Side-chain substitutions in a minibinder for Prp

The target is the ribosomal processing cysteine protease Prp from Lactobacillales.

Target sequence: MIKGTFKRDDSGRINSYKITGHADTGEYGYDIVCAAVSVLAINAVNGIDSLAGVQPMVNSDEENGGYLYVEVPSANTQEQSNIIQILLESLLLGMQSVQEQYNDYVQLETIQ

Starting minibinder: SGKIRRIALLVQLFASFVGIPVSKSIKAKIARAKENPDPELLKELMEEFKKTVLEFADKQPPEFKELILIAFNAIDNMYQRFRQ

The predicted pose of the binder on its target:
């Protein structure tokens, strides 16, 4: 099971996301979903860097075998902050589309 | 130096999550890049990792291969922008 967790602050802005799970040996559908999720999650990191011009904080969650934990960096301007939120909301929409087609492989949650 | 550590960590996490087998050489370079960021070390890591990804992807069915390469290219693009 691939799990995506999006954390929102009190104003509803996404301030971090975490993706956990790992490839199962031999299950083609799960491997495909892992690759698709990787595309989305890594592209969001790239977008924050290249489009918002802010370096995202990327960490591992080694204790849980996590794939990717990304924190929203402090933005110097409102424009940077808005671009980051658009990118993160777009990531959530993409993950929801994956979940709809592969609901046996993906679980999404939003926490506060 | 923060970009070097971030790229090395993304390499590690991507390989682990997708199931790309990485050599002892790559593992050592990842660990070194995270502790003592060095542009030349990152270059060596990315060159060796690219070869590993291409070899792994060539053994996979087309849809899996395509997505693996797209994800790798996202990391490689971050690296190429770092070099400039």
């Amino acid at each position: 099971m691939i799990k995506g967790t999006f954390k929102r602050d009190d104003s509803g802005r996404i301030n971090s996301y975490k993706i956990t799970g790992h490839a199962d040996t031999g299950e083609y559908g799960y491997d495909i979903v892992c690759a698709a999720v990787s595309v989305l999650a890594i592209n969001a990191v790239n977008g924050i860097d290249s489009l918002a011009g802010v370096q995202p904080m990327v960490n591992s969650d080694e204790e849980n075998g996590g794939y990717l934990y990304v924190e929203v960096p402090s933005a110097n301007t409102q424009e940077q902050s808005n671009i980051i939120q658009i990118l993160l909301e777009s990531l959530l929409l993409g993950m929801q589309s994956v979940q709809e087609q592969y609901n046996d492989y993906v679980q999404l949650e939003t926490i506060q | 130096s923060g970009k070097i550590r971030r790229i090395a960590l993304l390499v590690q996490l991507f390989a682990s999550f997708v199931g790309i087998p990485v050599s002892k050489s790559i593992k050592a370079k990842i660990a070194r890049a995270k502790e003592n960021p060095d542009p030349e070390l990152l270059k060596e890591l990315m060159e060796e990792f690219k070869k590993t990804v291409l070899e792994f992807a060539d053994k996979q069915p087309p849809e899996f291969k395509e997505l693996i390469l797209i994800a790798f290219n996202a990391i490689d693009n971050m690296y190429q922008r770092f070099r400039q």

All structures, and all effects on binding, are computed rather than measured.

Round 1: what does F64I, in the binder's fourth helix, do?

Prediction: affinity stays about the same. F64 rests against the target's D31, I32 and A35, while isoleucine keeps D31 and I32 and trades A35 for Y28. Either hydrophobic side chain seems to serve here. The starting design remains the current lead.

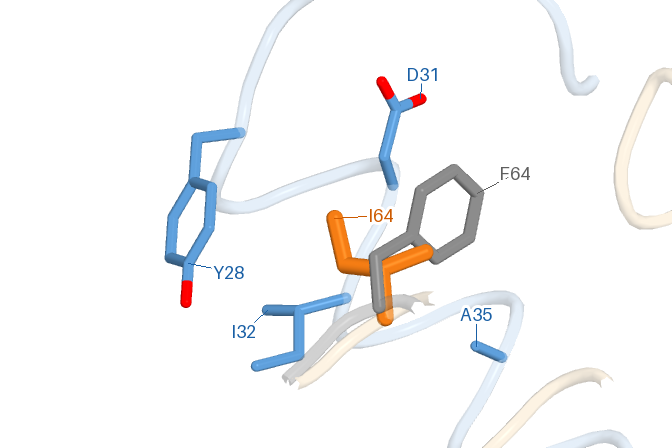
F64I beside target Y28, D31, I32 and A35, with the old side chain gray, the new one orange and the target's residues blue. Here and below, any dashes link polar atoms that lie close in one sampled model; the text follows the consensus of the predictions, so the two can differ.

Round 2: how do A74T and M78N fare together in the same helix?

Prediction: the pair is expected to make a weaker binder. In the current lead, A74 only grazes target I42 and N46, and M78 lies against N46. The variant cannot be placed reliably on the target, so its contacts are unknown, and neither substitution can be blamed separately. Both are dropped.

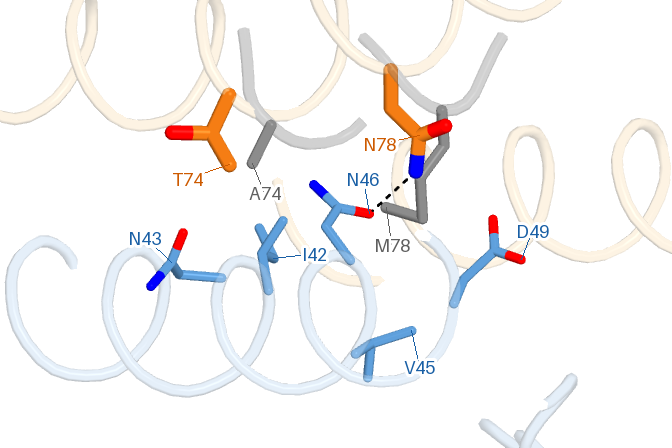
A74T and M78N, with target I42, N43, V45, N46 and D49.

Round 3: what about F17R, in the binder's first helix?

Prediction: affinity increases greatly, and this variant becomes the current lead. F17 sits among target I2, I19, G21, C34 and V37. Arginine still touches I19, C34 and V37, and adds hydrogen bonds to the target backbone at I19, G21 and G66. Its hydrocarbon stem probably stands in for the ring while its tip satisfies backbone carbonyls.

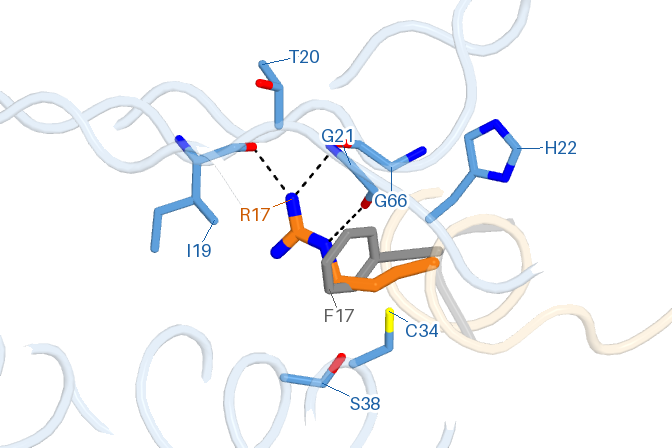
F17R among target I19, T20, G21, H22, C34, S38 and G66.

Round 4: does K3R, near the binder's N-terminus, change anything?

Prediction: binding is essentially unchanged, and K3 stays. The lysine only brushes target D49 and Q55, whereas arginine forms a salt bridge with D49. Charge pairs near solvent often earn little because water already accommodates both partners, which may be the case here.

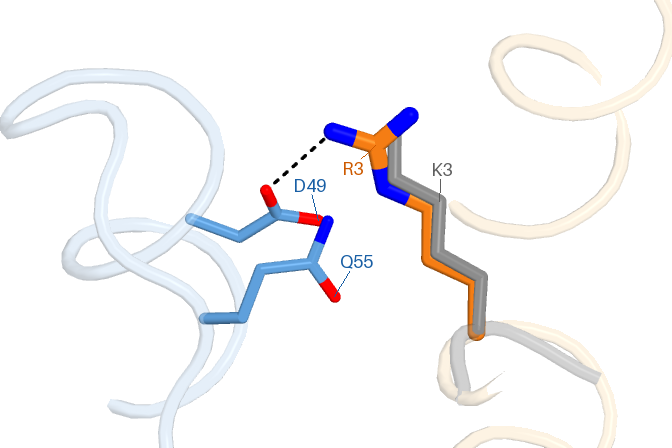
K3R with target D49 and Q55.

Round 5: what happens when S16Y in the first helix is combined with M78L in the fourth?

Prediction: the variant is expected to bind far more weakly and is set aside. S16 nestles against target G65 and hydrogen-bonds to the backbone of G66, while M78 touches target N46. No dependable model of the new complex emerges. Tyrosine may be too bulky so near the target backbone, but its effect cannot be separated from that of M78L.

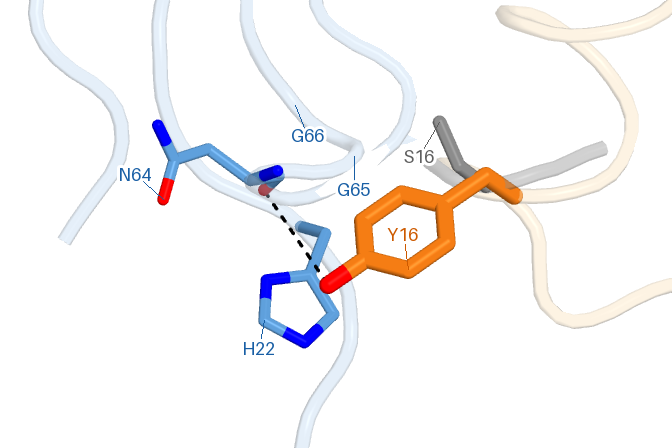
S16Y with target H22, N64, G65 and G66.

Round 6: what is the effect of E63F, in the fourth helix?

Prediction: affinity decreases sharply, so E63 is retained. The glutamate hydrogen-bonds to target Y28, which a phenylalanine side chain cannot do. Losing that bond is a plausible cause, though the variant's position on the target is too uncertain to confirm it.

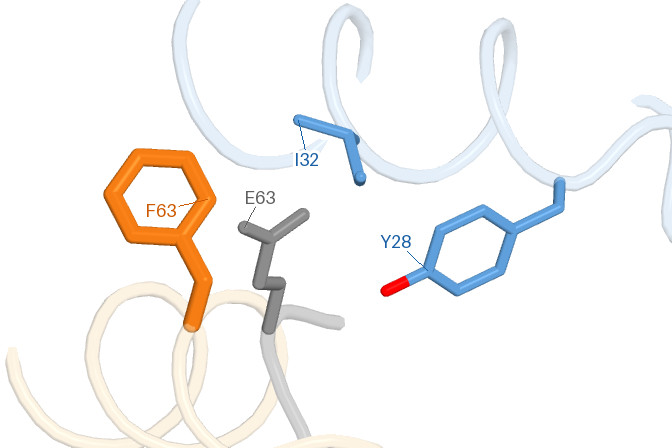
E63F beside target Y28 and I32.

Round 7: how does the binder respond to P61V, in the loop before that helix?

Prediction: the substitution is expected to impair binding severely and is not kept. P61 leans on target Y28, but valine finds no lasting contact. The hydrogen bonds from binder E63 to target Y28 and from binder S16 to target G66 also vanish, although some contacts form elsewhere. Proline's rigid ring may hold this loop in a shape that suits Y28.

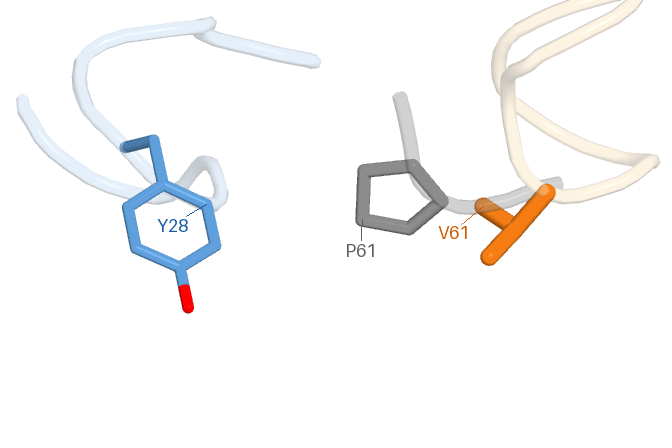
P61V with target Y28.

Round 8: what if the binder carries F64D?

Prediction: this should be a much weaker binder, and F64 stays. In the current lead its ring lies against target D31 and A35. Aspartate instead touches target Y30 and I32 and hydrogen-bonds to Y30, while the binder's first helix loses contacts with target P56, V58 and Y67. Since isoleucine is tolerated in round 1, the likely trouble is exchanging hydrophobic bulk for a negative charge near target D31.

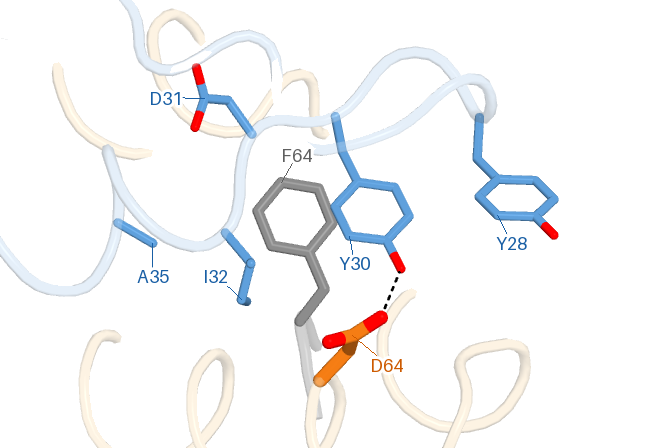
F64D with target Y28, Y30, D31, I32 and A35.

Round 9: what comes of L9S, in the first helix?

Prediction: the variant is expected to bind more tightly and becomes the current lead. L9 rests on target V58 and S60, whereas S9 makes a backbone hydrogen bond with S60. Binder L10 now reaches V58, binder Q12 touches S60, and K34, from the binder's second helix, hydrogen-bonds to S60. The smaller side chain may let its neighbours settle closer to the target.

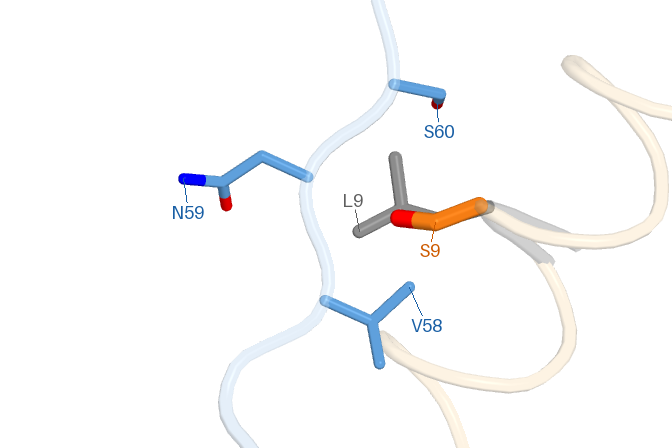
L9S alongside target V58, N59 and S60.

Round 10: how does I70S, in the fourth helix, compare?

Prediction: affinity decreases steeply, and I70 is kept. Isoleucine sits against target V39, which serine scarcely reaches. Binder F64 and L67 pick up contacts nearby, but apparently these cannot make up for uncovering a hydrophobic spot on the target's helix.

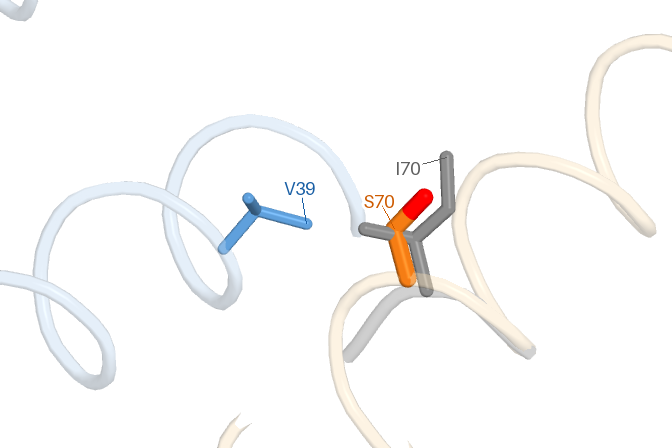
I70S with target V39.

Round 11: what does R17F, a return to the starting residue, do now that S9 is present?

Prediction: it is expected to diminish binding, so R17 stays. Arginine hydrogen-bonds to the backbone of target I19, G21 and G66. Phenylalanine fits among those residues and I2, T20, C34 and V37, but its ring cannot make the bonds, and binder S16 also loses its bond to G66. As in round 3, the polar contacts seem to give arginine the advantage.

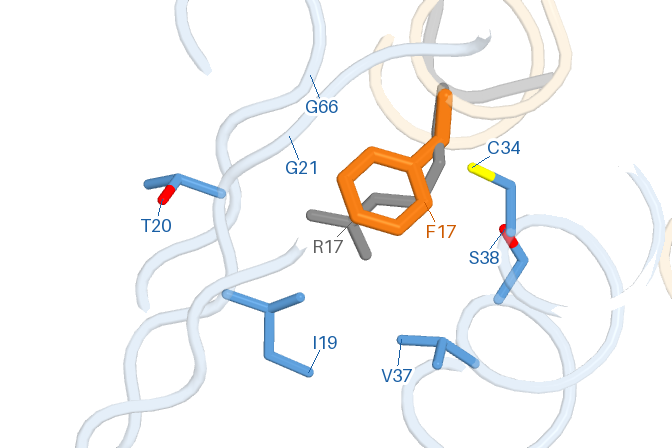
R17F among target I19, T20, G21, C34, V37, S38 and G66.

Round 12: what follows from L10P, within the first helix?

Prediction: the result is expected to be a far weaker binder and is discarded. L10 touches target I42 and V58, and the proline variant has no trustworthy bound arrangement. Proline lacks the backbone NH that a helix relies on, so it probably distorts this one as well as removing a hydrophobic contact.

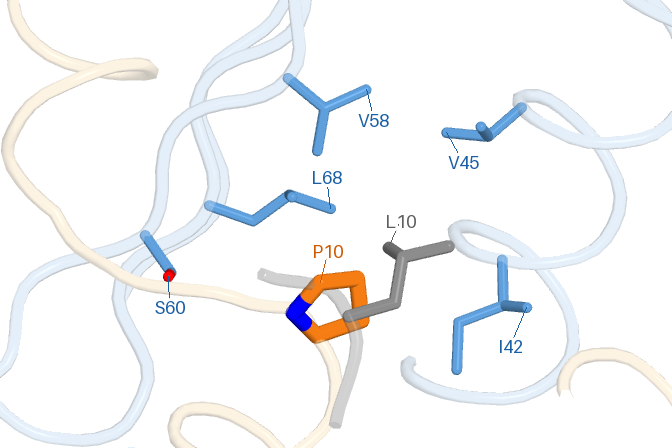
L10P, with the variant laid onto the earlier design's pose, near target I42, V45, V58, S60 and L68.

Round 13: what about L13F, one helical turn along?

Prediction: this substitution is expected to boost binding, and it joins the current lead. L13 touches target G66, Y67 and L68. Phenylalanine keeps these and extends to I19, S38, A41 and I42, apparently filling room between the target's strands and helix. Binder R17 adjusts too, giving up hydrogen bonds to the target backbone at I19 and A23 and gaining them at T20 and H22.

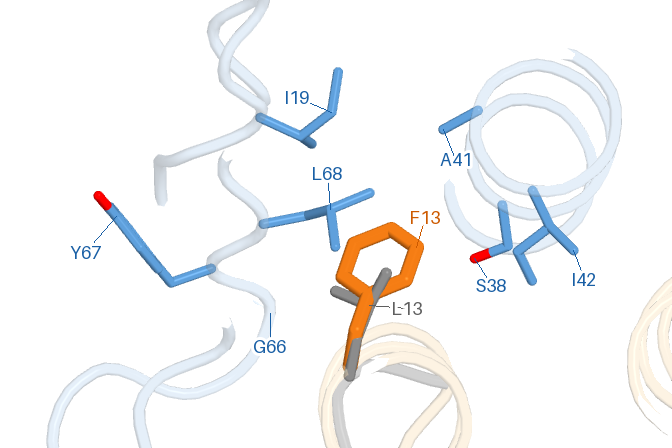
L13F among target I19, S38, A41, I42, G66, Y67 and L68.

Round 14: how does R17F fare with F13 in place?

Prediction: affinity holds roughly level, and the current lead keeps R17. Arginine's hydrogen bonds to the backbone of target T20, G21, H22 and G66 give way to broad contact with residues including I2, I19, C34, V37 and S38, plus a main-chain hydrogen bond to A23. The contrast with round 11 suggests that arginine's advantage depends on its neighbour at binder position 13.

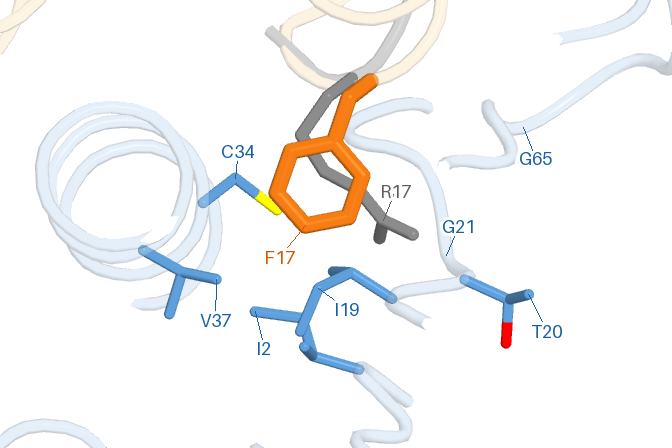
R17F with target I2, I19, T20, G21, C34, V37 and G65.

Round 15: what is the effect of S16E?

Prediction: binding is expected to be much weaker, so S16 remains. Serine fits against target G65 and bonds to the backbone of G66. Glutamate holds no consistent contact, and the binder is modelled in a different position. A longer, charged side chain probably does not fit against this glycine loop.

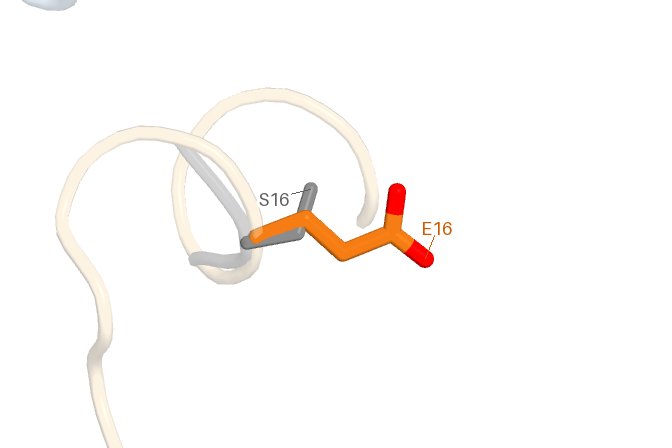
S16E, with the old binder laid onto the new pose and no target residue near enough to draw.

Round 16: and R17K?

Prediction: affinity decreases greatly, and the substitution is dropped. Lysine keeps a hydrogen bond to the backbone of target H22 but loses those to T20, G21 and G66. The binder sits differently, with lysine touching target C34 and A35 and forming a salt bridge with D24. Positive charge alone seems insufficient, perhaps because lysine offers neither arginine's spread of hydrogen bonds nor a hydrophobic tip.

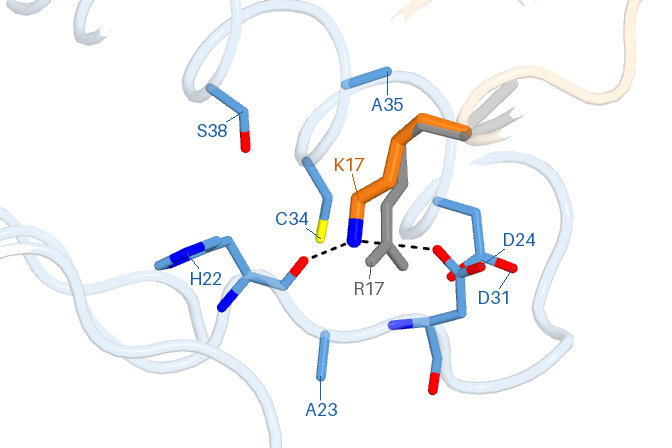
R17K, with the old binder laid onto the new pose, near target H22, A23, D24, C34 and A35.

Round 17: what do R6M and R17F, both in the first helix, do together?

Prediction: the pair is expected to improve binding, and both enter the current lead. R6 touches target V45, P56 and V58 and forms a salt bridge with D49. Methionine lies against all of these, while binder K3 takes up a salt bridge with D49 and binder M78 reaches V45. F17 replaces arginine's hydrogen bonds with the same contacts as in round 14. Because R17F alone makes little difference there, the gain probably comes from R6M, at least alongside F17. Methionine may better suit its largely nonpolar surroundings.

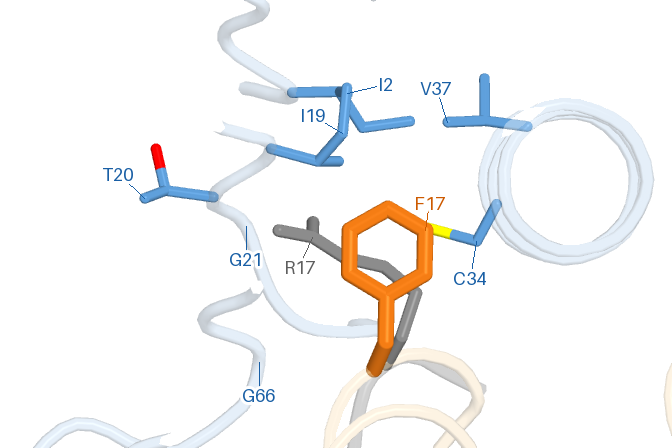
R17F amid target I2, I19, T20, G21, C34, V37 and G66.

Round 18: what happens with F17L?

Prediction: affinity is about unchanged, and F17 stays. Leucine retains target G21, C34, V37 and G66, but loses I2, I19, T20, S38 and the main-chain bond to A23. Binder L10 and F13 gain contacts with target I42 and A41 respectively, while some others slip. In this setting, a smaller hydrophobic side chain appears to be enough.

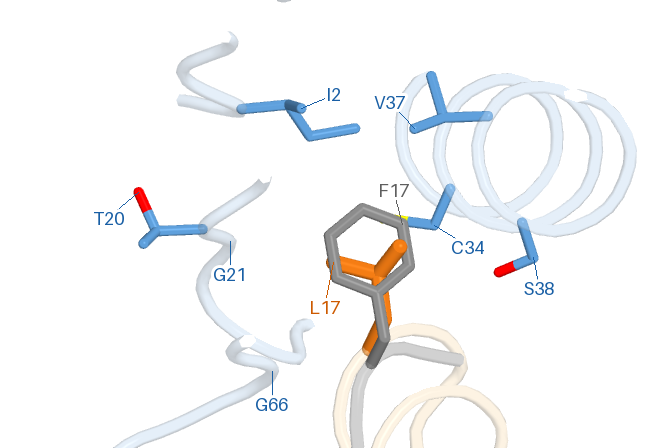
F17L among target I2, T20, G21, C34, V37, S38 and G66.

The best design overall is the one from round 17, predicted to bind far more tightly than the start. It carries R6M, L9S and L13F, with position 17 back at its original phenylalanine.

Final minibinder: SGKIRMIASLVQFFASFVGIPVSKSIKAKIARAKENPDPELLKELMEEFKKTVLEFADKQPPEFKELILIAFNAIDNMYQRFRQ

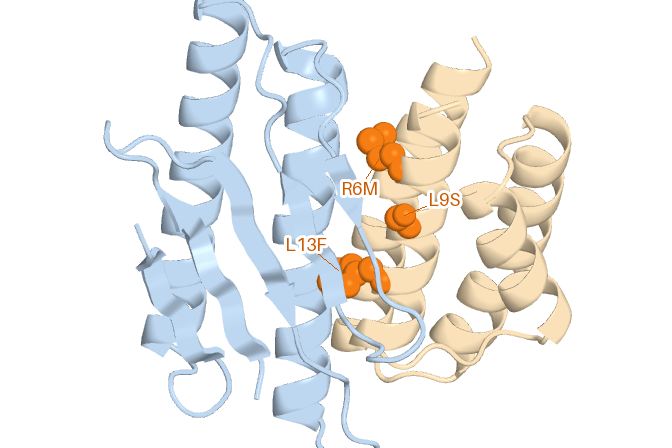
The whole final complex, with the target pale blue, the binder pale orange and the side chains that differ from the start as orange spheres.

The predictions favor an interface carried by the binder's first and fourth helices. On the first, they favor methionine at 6 against target V45, P56 and V58, a small serine at 9 beside target S60, leucine retained at 10, and phenylalanine at 13 reaching target I19, I42 and L68. Serine at 16 suits the target's G65 and G66 loop. Binder position 17 depends on context: arginine is preferred alongside L13, phenylalanine matches it once F13 is present, and leucine matches phenylalanine in the final design.

In and just before the fourth helix, they favor keeping P61 and E63 against target Y28, a hydrophobic residue at 64 near target I32, and isoleucine at 70 over target V39. The case for the binder's A74 and M78 is less certain, since neither is changed alone.

The predicted liabilities in the binder are proline at 10, glutamate and possibly other large side chains at 16, lysine at 17, valine at 61, phenylalanine at 63, and small polar or acidic replacements for the hydrophobic residues at 64 and 70.